# Nanobody swaps against Bacteroidia RecX

The target is regulatory protein RecX from Bacteroidia, possibly a single domain of it.

Target sequence: MNEARDRALRKAKNLCAKSEKCAKDIKEKLRQWEIPIEFYEEIIEALYAGKFLDDLRYAESYVHDKIYLSKWGKQKVAFSLRSKDIADVTIQQALQEIDSERYEKGLLELLQKKEKSVKAKSVYEKKAKLIRFGVSRGFSMSEIDKILNEIV

Starting nanobody (VHH), numbered sequentially along the chain: QVQLVESGGGLVQAGGSLRLSCAASGFLDNILEEHWYRQAPGKEREWVAAILVIGGSTHYADSVKGRFTISRDNAKNTVYLQMNSLKPEDTAVYYCNVEKLNEFGESYYYWGQGTQVTVSA

Co-folded model of the target and the binder:
Amino acid sequence: MNEARDRALRKAKNLCAKSEKCAKDIKEKLRQWEIPIEFYEEIIEALYAGKFLDDLRYAESYVHDKIYLSKWGKQKVAFSLRSKDIADVTIQQALQEIDSERYEKGLLELLQKKEKSVKAKSVYEKKAKLIRFGVSRGFSMSEIDKILNEIV
Amino acid sequence: QVQLVESGGGLVQAGGSLRLSCAASGFLDNILEEHWYRQAPGKEREWVAAILVIGGSTHYADSVKGRFTISRDNAKNTVYLQMNSLKPEDTAVYYCNVEKLNEFGESYYYWGQGTQVTVSA
Repeated sequence: MNEARDRALRKAKNLCAKSEKCAKDIKEKLRQWEIPIEFYEEIIEALYAGKFLDDLRYAESYVHDKIYLSKWGKQKVAFSLRSKDIADVTIQQALQEIDSERYEKGLLELLQKKEKSVKAKSVYEKKAKLIRFGVSRGFSMSEIDKILNEIV
Repeated sequence: QVQLVESGGGLVQAGGSLRLSCAASGFLDNILEEHWYRQAPGKEREWVAAILVIGGSTHYADSVKGRFTISRDNAKNTVYLQMNSLKPEDTAVYYCNVEKLNEFGESYYYWGQGTQVTVSA
């Protein structure tokens, strides 16, 4: 019992050392490792106390990866982080660190690439498809509006 | 969550003009397109015109091109259909329709109650 908890804590620390984790990620691992649920809270608390978990650090890493590398819009990133039980204030803090020029350039390049592959019979249909695509990637209508005229 | 109210219908002689209005209220975020449809007695509802809220591009059914003009007043959240050179075949109930996107880019549609347009010979 104490040995199983201690082994789980060491395994969780090793996971956190490899990449940022949120508490929900660790709880899923504890479930997979069949750790008794009564140990979850103390394991999570120990990970926070030791700085192995940090919600802002996690959110910043997640935002960087999804915005810059995966080319997600802020709305999709925020939705995904909320599903990971990250507080709204922490999500907004991480999103405020995004370089707006890099973000907008990423959207422009994403829509330019999509424009080349989209099949449309008119400029109207092409614009509608690009807007739908941008929204599905998590960009707002106002963000898309800002750059759409540069494409079509 | 979006309410649409059409107005401006009525009786007009062939060759005349009418201007339809569609006022939108409620939660108006993420509106992609606004449309006009019409339904004549005994016929299926048919698409007439569309406008993209972003950029204002327009699209028309062949039967109305050159005679009808769709436009939007963004400040009033109101779409208009200017109908010129009206024909008896244009007689129908005209419906306003809004296509709104959710956060996944999926479409949801809202309909107005319709306004009657009657074109006499």

Every structure and binding outcome here comes from computation, not from experiment.

## 1. N30F and I54L

Together, N30F in CDR1 and I54L in CDR2 are predicted to strengthen binding over the starting design. N30 touches only the target's M141, whereas F30 also reaches V135 and S140. L54 keeps the isoleucine's contacts with target I131, M141 and D145 and adds I144. Elsewhere, binder L32 picks up target A128, while binder F104 leaves target F79.

Better coverage of a largely hydrophobic patch is a plausible reason, though neither swap can be credited alone. This variant becomes the baseline.

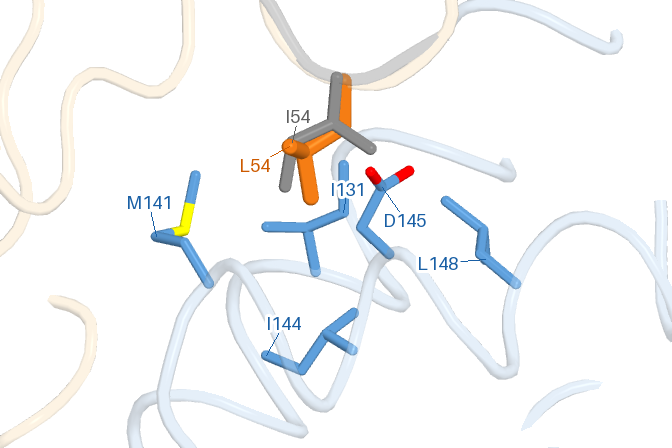
I54L beside target I131, M141, I144, D145 and L148, with the old side chain in gray, the new one in orange and target residues in blue. Only one of the repeated predictions is pictured each time, with dashes for its possible hydrogen bonds; a bond that most other predictions lack is treated as absent in the text.

## 2. L101E

With L101E in CDR3, computed binding goes down sharply. The leucine lies against the target's R132 and V135, while the glutamate variant cannot be placed reliably. A nearby arginine might seem to invite an acid, but this spot probably needs nonpolar contact with the valine and the arginine's aliphatic stem. The baseline keeps L101.

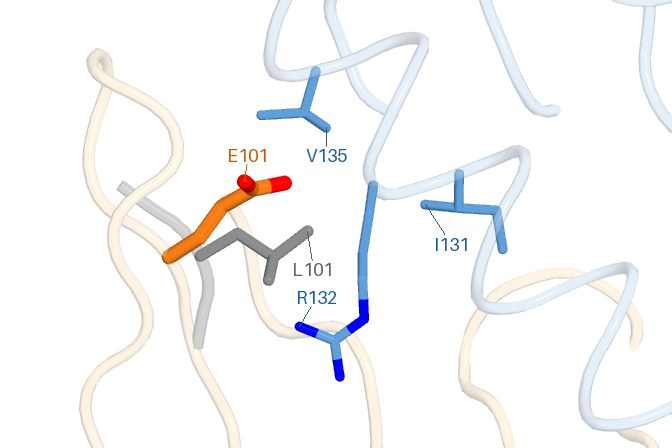
L101E near target I131, R132 and V135, with the variant laid onto the earlier design's pose.

## 3. L52H and T58K

The CDR2 pair L52H and T58K scores far below the baseline. L52 nestles among the target's Y124, K127, A128 and I131, whereas T58 only grazes Y124. The variant's binding mode is uncertain. Putting a polar ring in place of a well-surrounded leucine could be costly, but the lysine may also contribute. Both swaps are dropped.

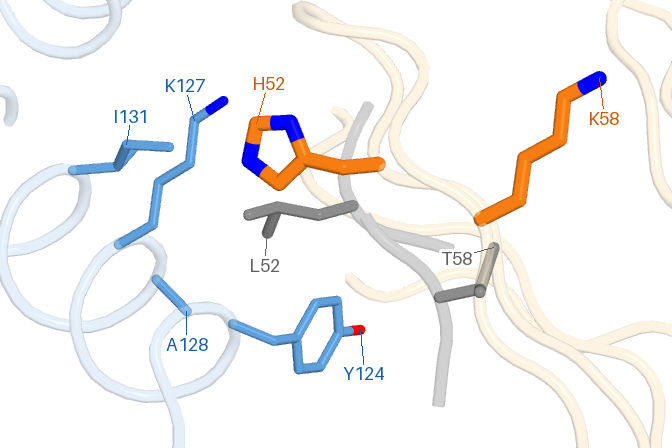
L52H and T58K with target Y124, K127, A128 and I131.

## 4. E33T

E33T in CDR1 is predicted to destabilize the complex considerably. E33 both rests against the target's Y124 and hydrogen-bonds to it. Threonine keeps the contact but loses the bond, presumably because its hydroxyl cannot reach far enough.

Binder A50 now leans on Y124, but binder L54 loses target I144, and binder S107 loses its hydrogen bond to target R132. The swap is not kept.

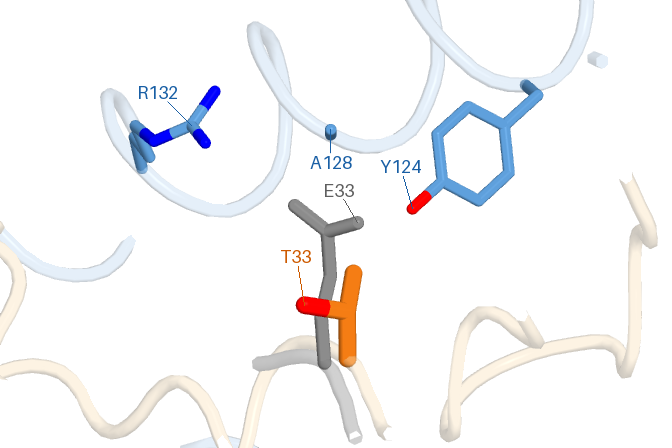
E33T alongside target Y124, A128 and R132.

## 5. L32F

Swapping in L32F, also in CDR1, is predicted to be very harmful. The phenylalanine retains the leucine's contacts with target A128 and I131 and extends to R132 and M141, and binder F104 returns to target F79. However, binder F30 loses V135, S140 and M141.

The larger ring appears to crowd its neighbor off the patch, so extra contacts at one position need not improve the whole interface. L32 stays.

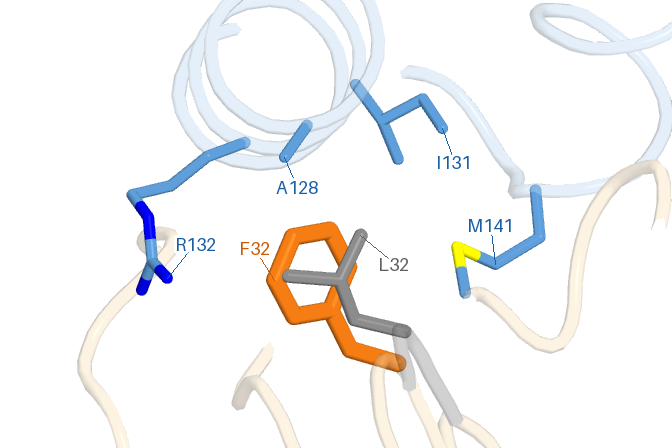
L32F among target A128, I131, R132 and M141.

## 6. I51L

The CDR2 variant I51L scores below the baseline. Either side chain merely brushes the target's Y124, but binder S57 loses its hydrogen bond to target K127. The effect may be indirect, with the altered branching shifting the loop that presents S57. The baseline is unchanged.

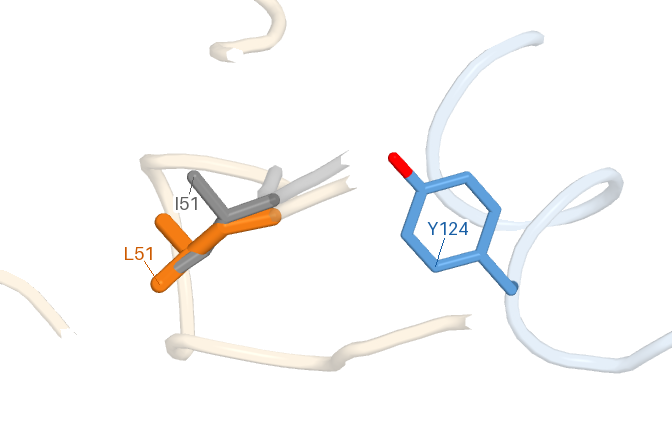
I51L near target Y124.

## 7. S57D

S57D in CDR2 is predicted to stabilize the complex. The serine contacts target Y124 and hydrogen-bonds to K127. Aspartate lies against both residues and forms a salt bridge with K127. A short acidic side chain likely suits this spot because it complements the lysine's charge without giving up the tyrosine. D57 joins the baseline.

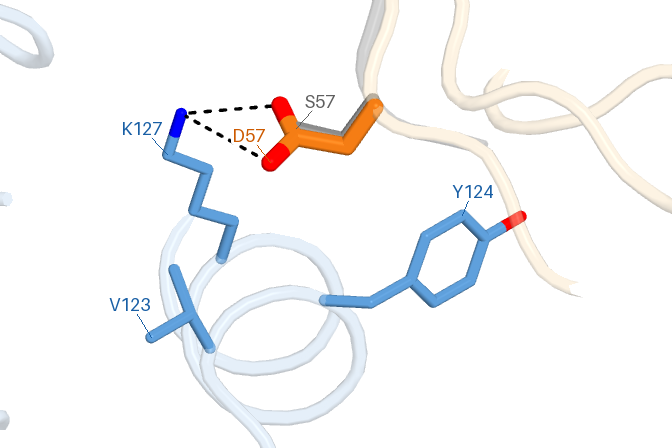
S57D with target V123, Y124 and K127.

## 8. L52F and L101I

Combining L52F in CDR2 with L101I in CDR3 sends computed binding far down. In the baseline, L52 sits against target Y124, K127, A128 and I131, and L101 covers R132 and V135. The variant yields no dependable pose. Both swaps preserve hydrophobicity, which suggests a problem of shape, but this variant alone cannot say where. Neither is carried forward.

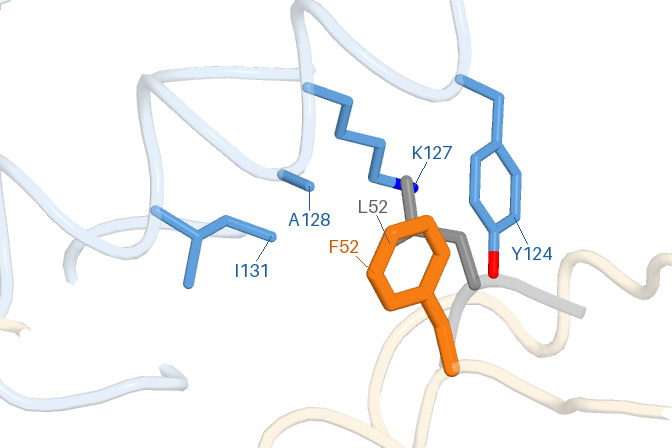
L52F against target Y124, K127, A128 and I131.

## 9. A50I

A50I in CDR2 is predicted to weaken binding severely. The alanine makes only glancing contact with the target's Y124, and with isoleucine the complex cannot be modelled with confidence. There may be too little room for a branched side chain beside the tyrosine, though no contacts confirm this. A50 is retained.

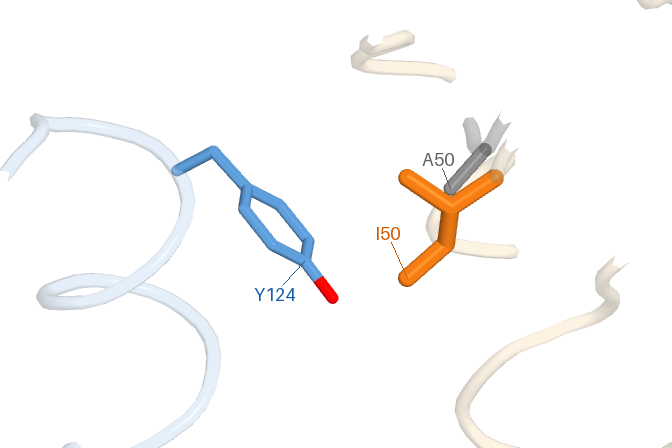
A50I next to target Y124.

## 10. T58W and E99M

With T58W in CDR2 and E99M in CDR3, the design scores far below the baseline. T58 is peripheral to the target's Y124, while E99 forms a salt bridge with R132. No trustworthy pose emerges for the variant. Methionine cannot supply that charge pairing, but the bulky tryptophan could be disruptive too, so the cause stays unresolved. Both swaps are discarded.

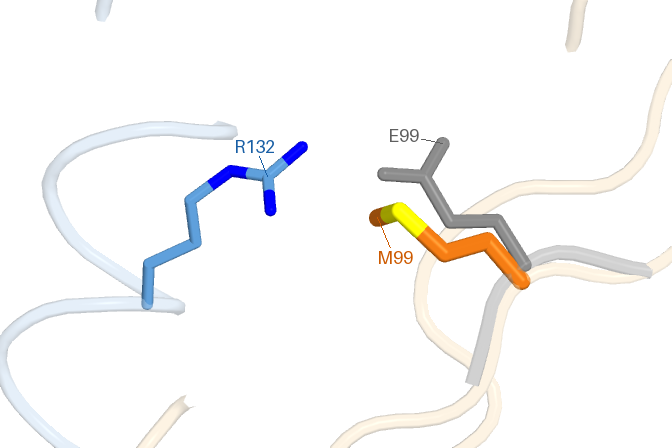
E99M near target R132, with the variant laid onto the earlier design's pose.

## 11. G105R

Computed binding drops steeply with G105R in CDR3. The glycine skims the target's R132, V135 and S136, whereas the arginine finds no consistent partner. The loop may depend on glycine's small size or backbone freedom, and a positive charge near R132 could add repulsion. G105 remains.

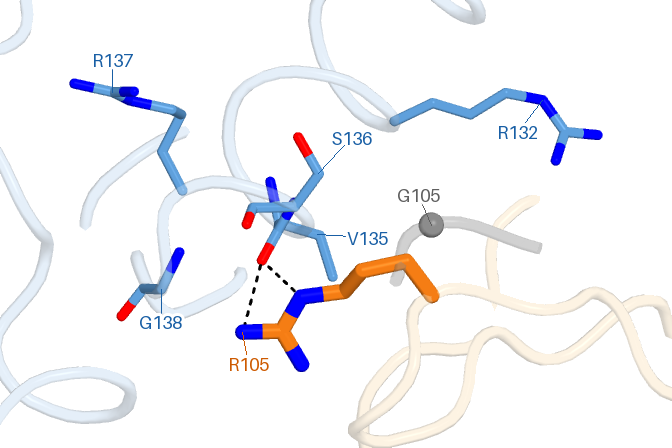
G105R near target R132, V135, S136, R137 and G138.

## 12. L101I

On its own, L101I is predicted to be harmless, scoring about level with the baseline. Isoleucine covers target R132 and V135 just as leucine does, consistent with a site that accepts either aliphatic shape. This points to L52F as the likely problem in variant 8. With no clear gain, the baseline keeps L101.

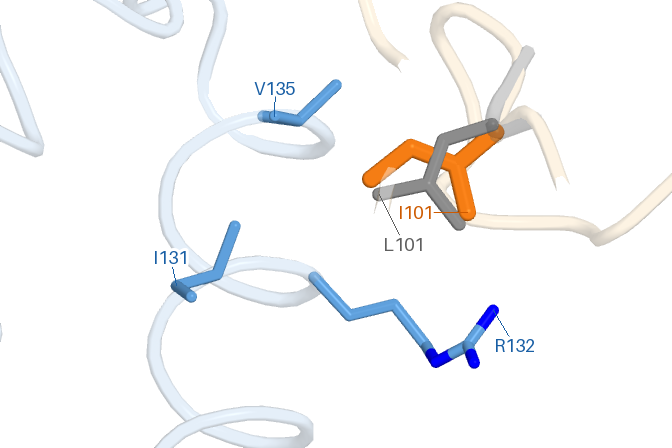
L101I with target I131, R132 and V135.

## 13. L54N

L54N in CDR2 is predicted to destabilize the complex substantially. The leucine touches target I131, M141 and D145, while asparagine keeps I131 and D145 but loses M141. Although similar in size, the polar amide is probably a poor substitute on this hydrophobic surface. L54 is kept.

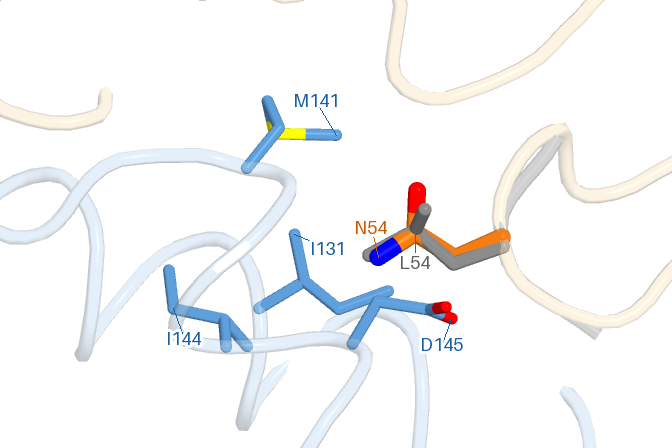
L54N beside target I131, M141, I144 and D145.

## 14. E33K

Computed binding goes up with E33K in CDR1. Like glutamate, lysine lies along the target's Y124 and hydrogen-bonds to it, and binder F30 gains a contact with target Q75.

Since opposite charges both make the bond, reach and a polar tip seem to matter more than the sign of the charge. The contacts at position 33 do not explain why lysine comes out ahead. K33 enters the baseline.

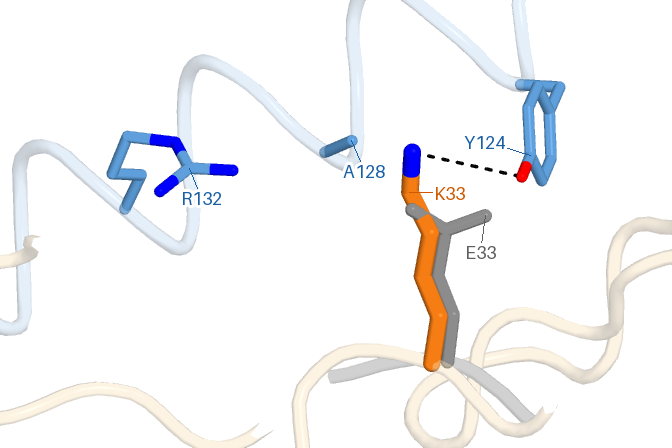
E33K with target Y124, A128 and R132.

## 15. K33G

K33G scores far below the baseline. Glycine gives up the lysine's hydrogen bond and nearly all its contact with target Y124. Binder L32 gains R132 and binder A50 settles against Y124, but binder L52 loses I131 and G105 loses a backbone hydrogen bond to R132.

As with threonine, the result suggests that position 33 needs a side chain long enough to bond with the tyrosine. K33 stays.

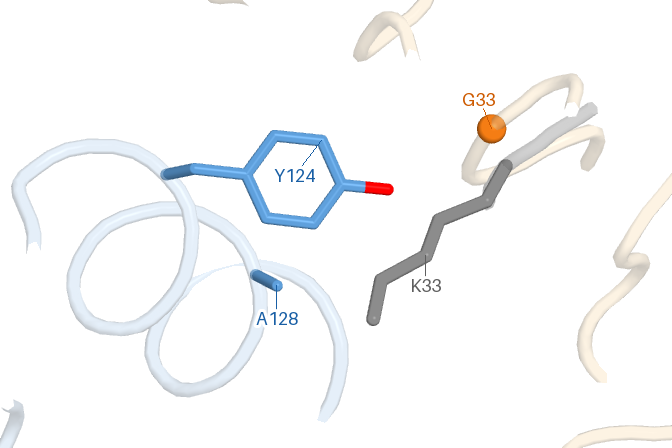
K33G near target Y124 and A128.

## The final design and what the predictions favor

The best design is variant 14, carrying N30F, E33K, I54L and S57D. It scores far above the starting nanobody, and its interface is predicted with confidence.

Final sequence: QVQLVESGGGLVQAGGSLRLSCAASGFLDFILKEHWYRQAPGKEREWVAAILVLGGDTHYADSVKGRFTISRDNAKNTVYLQMNSLKPEDTAVYYCNVEKLNEFGESYYYWGQGTQVTVSA

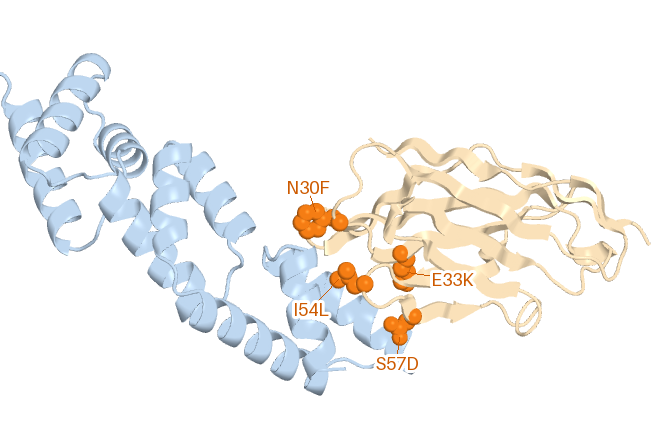
The whole final complex, with the target in pale blue, the binder in pale orange and side chains that differ from the start as orange spheres.

On the target's largely helical surface around A128, I131, V135 and M141, the predictions favor fitted hydrophobic side chains. The binder supplies leucines at 32, 52 and 54, leucine or isoleucine at 101, and F30, whose benefit is seen only together with L54.

Target Y124 favors a long, hydrogen-bonding residue at binder position 33, with lysine the best tried, and is also contacted by binder L52, D57 and H59. Target K127 favors aspartate at 57. Target R132 is held by a salt bridge from binder E99 and hydrogen bonds from S107 and the G105 backbone, an arrangement that looks worth preserving.

The predictions argue against a polar residue at 54, an acid at 101, short side chains at 33, and extra bulk at 32, 50, 105 and probably 52. Even lightly contacting positions call for care, since leucine at 51 is disfavored despite its similarity to the original isoleucine.